Biochemist: The target is a DUF1798 family protein from Geomicrobium: MVQQLRERSLQLLSDVERAKQYHRQKQEGQSFSFEGTILPFVNEVQERVEVWRGEALAFAEENAMNTLNAVQIEHTYENMYVIPTESFQAHVREKRYEERIQAIYYVMELLFDEMNEKSNAD

The starting minibinder is: DDLEALAEFLSDHLPYYDDDDEIVDEAESFSEFLKSRGFSVSYGDLSPEELRRLFWEFLLNIIKRSQ

This is the structural model for those sequences.
């Protein structure tokens, strides 16, 4: 159970790194096929974050009386929902884009710490 | 009103806007997209989940137009 959520979380972090690479390439002038690259990537990430969201919320309910963690999980889901599409926008507000990514990293770090603590306590 | 409901959705669910003018500008753009898809009333009656899915379609439309 914890190992599966860890794997899901690591996959999403890899997706964020792919999104950042696409964004950098877009800013450097690379064109991307909407049907061949953009839409498949965005759909893949959206599907993965839906699964992650359910597992992360279940983990938070089982292991914490802390409603703050559930709110943070929902915010991470929402940021993962938009980051892949924002990566390809020509006129994205870069500060906002970066802040969404940093928020994802922060929540993932908290989640990994909590997963590691549960593994040690068990 | 409908624009206020969209701005509230953005503020509650996607909170990395610098100020209220930015939120209102995004809400106006989103409203125009929804009208182009045949929505004409009552965005306040949509659930946050429905609004999120429509917002994602709005973002995809922005990208498609820019290609």
């Amino acid at each position: 159970m914890v190992q599966q959520l860890r794997e899901r979380s690591l996959q999403l972090l890899s997706d964020v790194e792919r999104a950042k690479q696409y964004h950098r390439q877009k800013q450097e002038g690379q064109s991307f096929s909407f049907e061949g690259t953009i839409l498949p990537f965005v759909n893949e990430v959206q599907e993965r974050v839906e699964v992650w969201r359910g597992e992360a919320l279940a983990f938070a309910e089982e292991n914490a009386m802390n409603t703050l963690n559930a709110v943070q999980i929902e915010h991470t889901y929402e940021n993962m929902y938009v980051i892949p599409t924002e990566s390809f926008q020509a006129h994205v507000r870069e500060k906002r884009y970066e802040e969404r990514i940093q928020a994802i990293y922060y929540v993932m770090e908290l989640l990994f710490d909590e997963m590691n603590e549960k593994s040690n306590a068990d | 009103d409908d624009l206020e409901a969209l701005a509230e959705f953005l503020s509650d669910h996607l909170p990395y806007y610098d100020d209220d003018d930015e939120i209102v500008d995004e809400a106006e753009s989103f409203s125009e997209f929804l009208k182009s898809r045949g929505f004409s009333v009552s965005y306040g009656d949509l659930s946050p989940e429905e609004l999120r899915r429509l917002f994602w379609e709005f973002l995809l439309n922005i990208i498609k137009r820019s290609q």

Structural biologist: All structures and binding effects here are computer predictions, not laboratory measurements.

Biochemist: What does the first step, L59R+K64E, do?

Structural biologist: Predicted affinity rises, making this the incumbent. In the binder's third helix, Leu59 lay against target Val82 and Thr85, whereas the longer, polar Arg59 hydrogen-bonds to Gln89. Glu64 keeps the lysine's contact with target Phe34, despite a like charge nearby at Glu35. The new bond may help, but neither substitution is isolated.

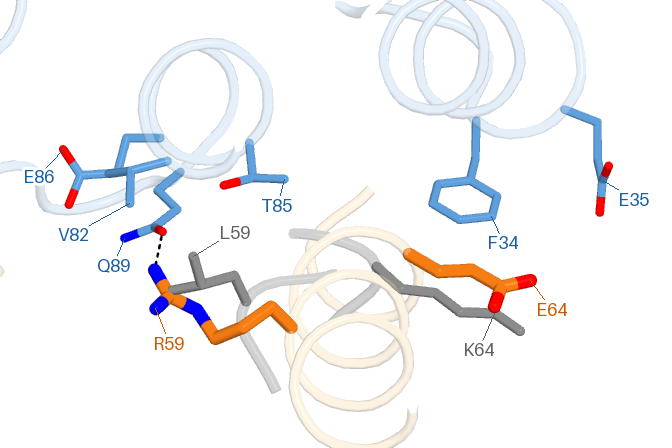
L59R+K64E near target Phe34, Glu35, Val82, Thr85 and Gln89, with old side chains gray, new ones orange and target residues blue. Each close-up shows one of several predicted models, with close polar atoms joined by dashes; the text counts only contacts that most of the models share.

Biochemist: And H13I+L14N+P15I, where the first helix runs into a loop?

Structural biologist: Predicted affinity rises, and all three are carried forward. Binder position 13 only grazes target Glu78, before and after. Asn14 trades a similarly faint contact for a hydrogen bond to target His75. Ile15 rests on target Val82 instead of Glu78, plausibly a better partner for a nonpolar side chain, and keeps the backbone hydrogen bond to Arg100.

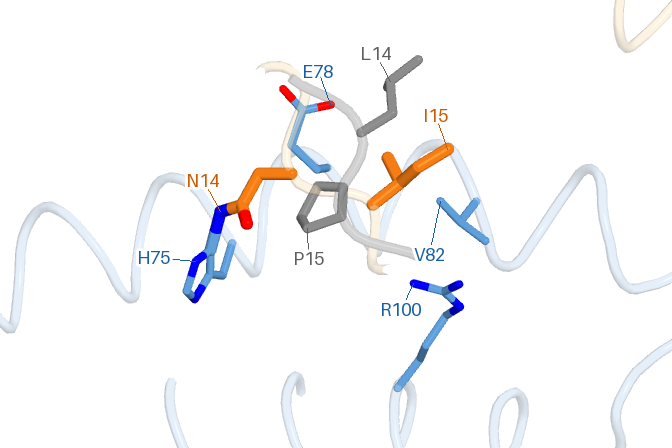
P15I and L14N with target His75, Glu78, Val82 and Arg100.

Biochemist: What about R52Q+I63Y+E64D, all in the third helix?

Structural biologist: Predicted affinity falls sharply, and no reliable binding arrangement emerges. Binder Arg52 had a salt bridge to target Glu78, which neutral glutamine cannot form. Ile63 nestled among target Phe34, Ile38, Thr85, Phe88 and Gln89, where tyrosine may be too bulky. Asp64 also shortens a side chain that touched Phe34.

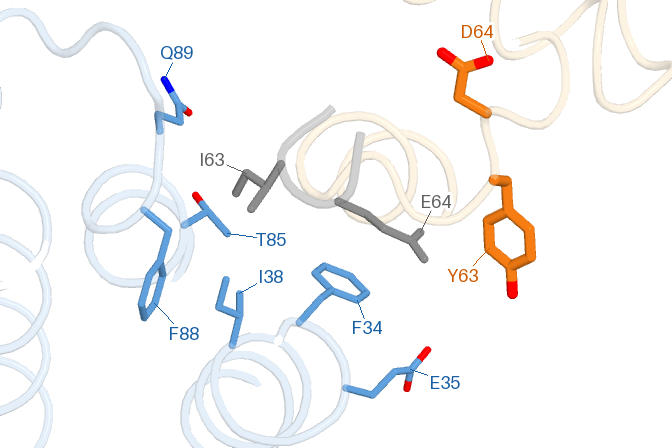
I63Y and E64D laid onto the earlier design's pose, with target Phe34, Glu35, Ile38, Thr85, Phe88 and Gln89.

Biochemist: How does Y16F+E22K+L60G fare?

Structural biologist: There is a large fall in predicted affinity, with no trustworthy pose. Lysine reverses the charge of Glu22, which paired with target Arg93 and Arg96 from the binder's second helix. Glycine removes Leu60's contact with target Phe34 and Val42. Phe16 looks milder, since the loop tyrosine hydrogen-bonded through its backbone, but the effects cannot be separated.

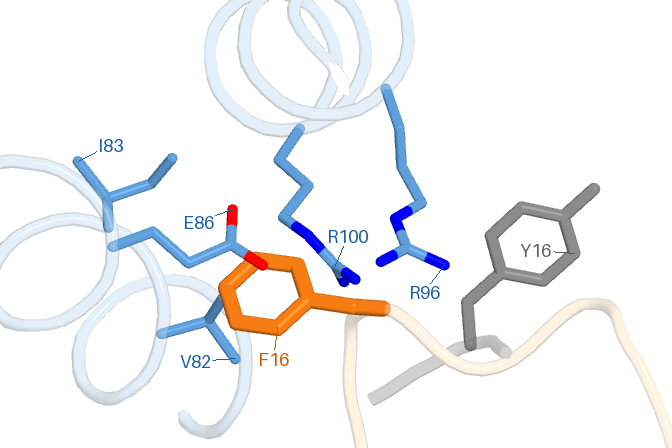
Y16F laid onto the earlier design's pose, near target Arg96 and Arg100.

Biochemist: What happens with W56L alone?

Structural biologist: Predicted affinity falls steeply. Binder Trp56 covered target Tyr81, Val82 and Thr85, while leucine touches Val42, Gln46 and Tyr81. Binder Arg52 also loses its salt bridge to target Glu78. I infer that the broad ring fits this surface in a way smaller aliphatic side chains cannot.

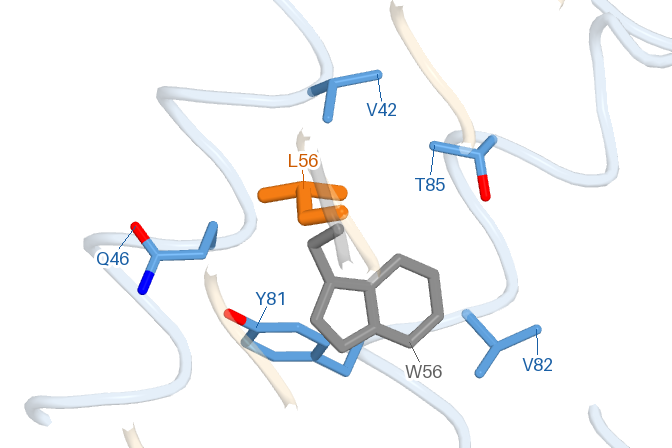
W56L with target Val42, Gln46, Tyr81, Val82 and Thr85.

Biochemist: And I13R+L60V?

Structural biologist: Predicted affinity falls a long way, and the binder cannot be placed with confidence. Arginine puts a charge where Ile13 only brushed target Glu78. Valine is shorter than Leu60 and may not reach target Phe34 and Val42. Either could be responsible.

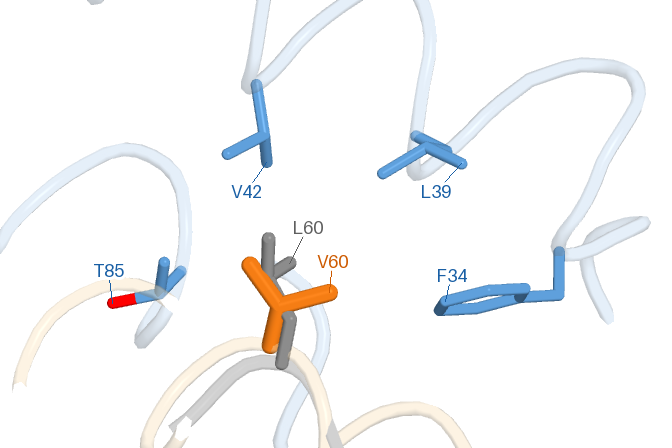
L60V with target Phe34, Leu39, Val42 and Thr85.

Biochemist: What comes of I15P+R52L+E64Y?

Structural biologist: A large fall in predicted affinity, again without a dependable pose. Proline replaces the isoleucine resting on target Val82, and tyrosine adds bulk beside target Phe34. Leu52 can supply neither the arginine's hydrogen bond to target Tyr77 nor its salt bridge to Glu78, which makes it a plausible contributor.

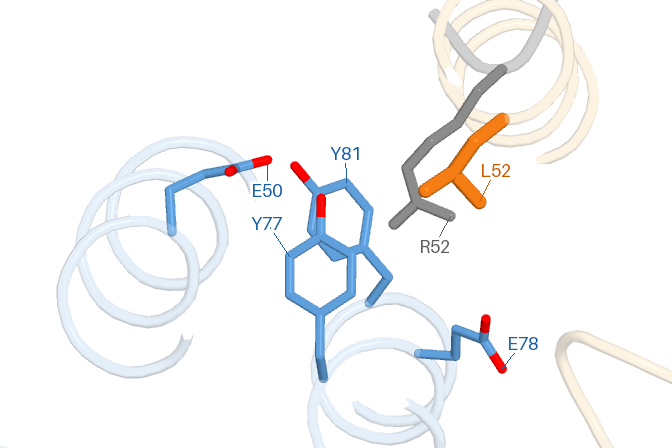
R52L with target Tyr77, Glu78 and Tyr81.

Biochemist: What about S47T, in a binder loop?

Structural biologist: Predicted affinity rises, and this becomes the incumbent. Neither serine nor threonine touches the target consistently. Elsewhere, binder Tyr17 settles against target Arg96, but the contacts do not explain how an added methyl group brings that about.

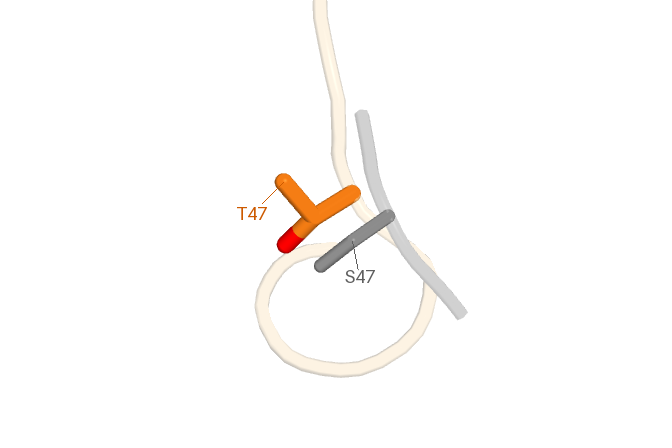
S47T, with no target residue close enough to draw.

Biochemist: How about E22D+L60I+I63Y?

Structural biologist: Predicted affinity falls heavily, and the pose is uncertain. Asp22 keeps the charge but has less reach toward target Arg93 and Arg96. Ile60 branches closer to the backbone than the leucine that met target Phe34 and Val42, and Tyr63 may again crowd its pocket.

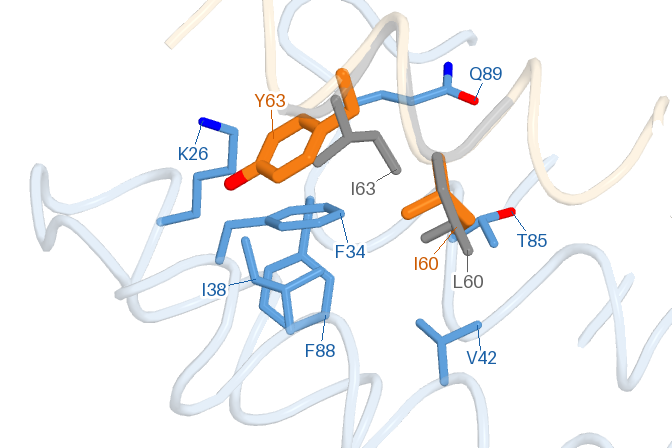
I63Y and L60I laid onto the earlier design's pose, with target Phe34, Ile38, Val42, Thr85, Phe88 and Gln89.

Biochemist: And R53Q, in the third helix?

Structural biologist: Predicted affinity falls sharply, although neither residue has a lasting target contact. Binder Ile63 loses touch with target Phe88, so the effect may be indirect, but its size is unexplained.

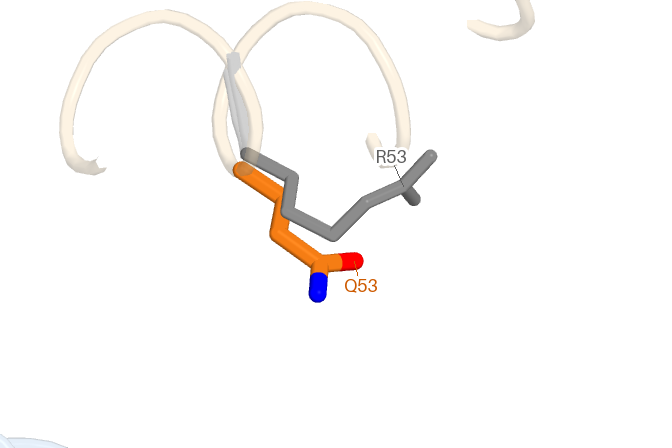
R53Q, with no target residue within drawing range.

Biochemist: What does A7I do in the first helix?

Structural biologist: Predicted affinity falls. Neither side chain steadily engages the target. The salt bridge to target Arg93 passes from binder Asp19 to Asp18, suggesting a loop adjustment but no clear cause.

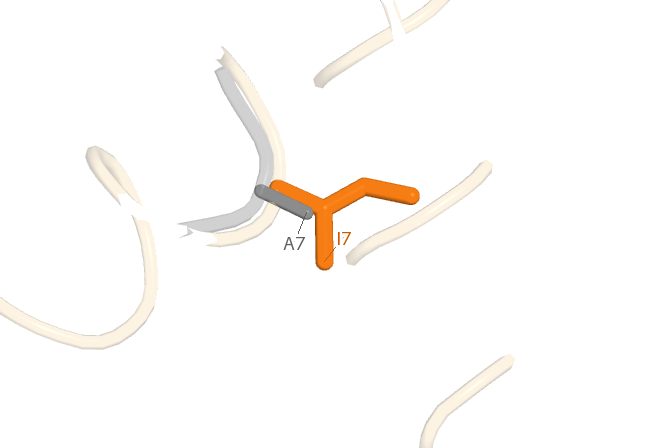
A7I, with no target residue near enough to show.

Biochemist: And its neighbor, E8A?

Structural biologist: Here too predicted affinity falls, with no steady target contact before or after. Binder Tyr17 leaves target Arg96, and binder Asp18 forms a salt bridge with that arginine. The link to position 8 is unclear.

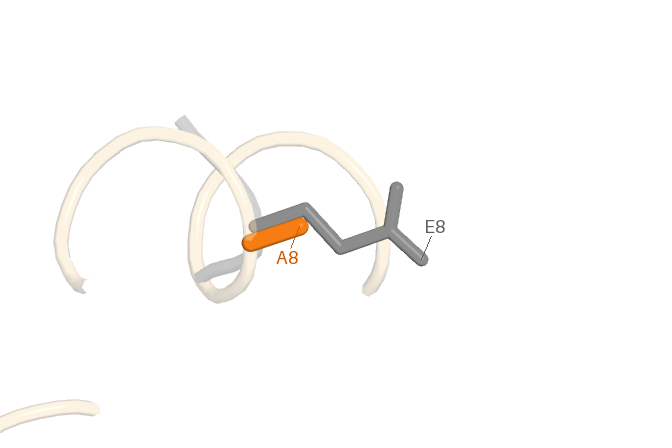
E8A, with no target residue close enough to draw.

Biochemist: What happens with Y17D+W56L?

Structural biologist: The fall in predicted affinity is large. Asp17 replaces the tyrosine's packing against target Arg96 with a salt bridge. Leu56 again contacts target Val42, Gln46 and Tyr81, giving up Val82 and Thr85. W56L was already costly alone, so all we learn about Asp17 is that it does not compensate.

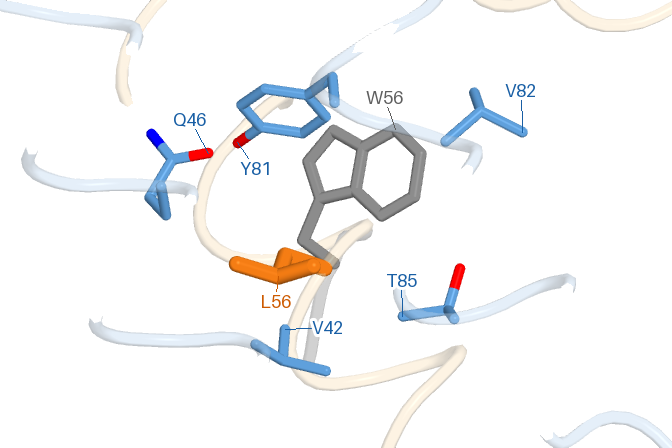
W56L among target Val42, Gln46, Tyr81, Val82 and Thr85.

Biochemist: How does I13T+R52K+L60I turn out?

Structural biologist: Predicted affinity falls steeply. Thr13 has no stable target contact. Lys52, though still positive, only skims target Tyr77, without the arginine's hydrogen bond or its bridge to Glu78. Ile60 keeps target Phe34 and Val42 and adds Leu39. Charge alone may be insufficient at position 52, though no substitution is isolated.

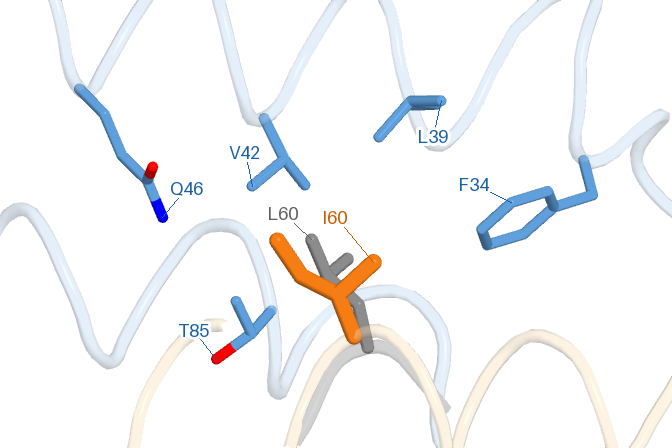
L60I with target Phe34, Leu39 and Val42.

Biochemist: And I13L+V41E?

Structural biologist: Predicted affinity falls markedly. Neither Leu13 nor the loop residue Glu41 holds a target contact, yet the binder shifts. Its Ile15 loses target Val82 and Arg100, and its Tyr17 loses Arg96. New contacts from neighboring loop residues apparently do not make up for that.

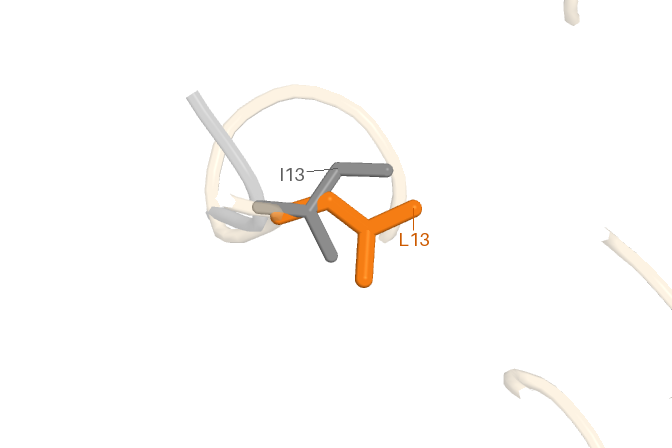
I13L, with the old binder laid onto the new pose and no target residue close enough to draw.

Biochemist: What about I13R by itself?

Structural biologist: Predicted affinity falls sharply, even though Arg13 forms a salt bridge with target Glu78, which isoleucine merely grazed. Binder Ile15 comes off target Val82, and binder Ile63 off Phe88. Perhaps replacing the isoleucine unsettles the neighboring loop more than the bridge repays.

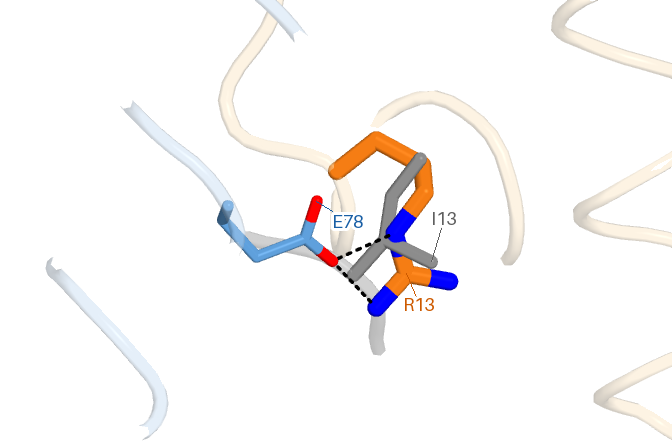
I13R with target Glu78.

Biochemist: And I13K+W56I?

Structural biologist: Predicted affinity falls far, and the pose moves. Lys13 leans on target Glu78 without a salt bridge. Ile56 touches the same target residues as tryptophan, Tyr81, Val82 and Thr85, but offers less surface. Either substitution could contribute.

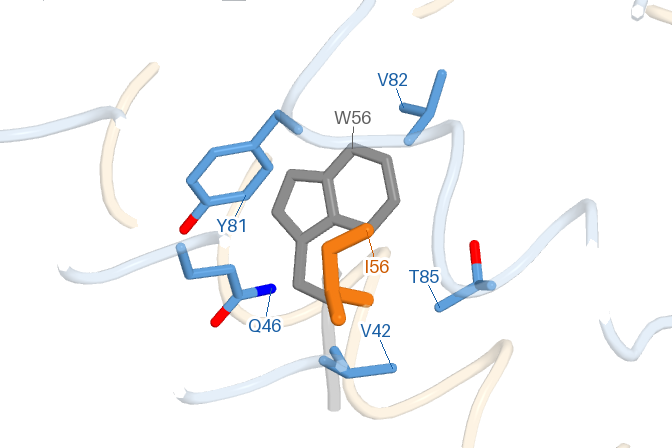
W56I with target Tyr81, Val82 and Thr85.

Biochemist: Which design is best overall?

Structural biologist: The incumbent, carrying H13I+L14N+P15I+S47T+L59R+K64E. Its predicted affinity is far above the start's, and its interface is modelled with confidence: DDLEALAEFLSDINIYYDDDDEIVDEAESFSEFLKSRGFSVSYGDLTPEELRRLFWEFRLNIIERSQ

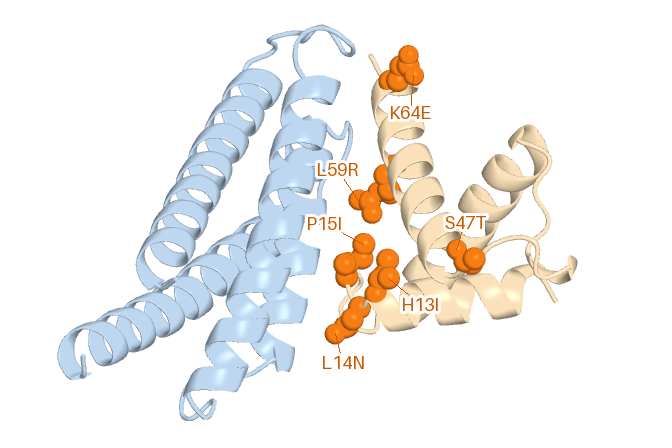
The final complex, with the target pale blue, the binder pale orange and side chains that differ from the start as orange spheres.

Biochemist: So what does this target want from a binder?

Structural biologist: The predictions favor a hydrophobic face on the third helix: a broad Trp56 over target Tyr81, Val82 and Thr85, Leu60 against Phe34 and Val42, and a compact Ile63 between Phe34 and Phe88. Long polar side chains complete it, with binder Arg52 reaching target Tyr77 and Glu78, and binder Arg59 reaching Gln89. Beyond that helix, they favor nonpolar Ile15 on target Val82, aromatic Tyr17 on Arg96, and acidic Asp19 and Glu22 facing the Arg93 and Arg96 patch. Among these positions, only Trp56 is supported by a lone substitution.

They disfavor leucine at binder position 56, arginine at 13 and, less certainly, tyrosine at 63 or replacing Arg52. They also favor keeping binder Ala7, Glu8, Thr47 and Arg53, which affect predicted affinity without steadily touching the target.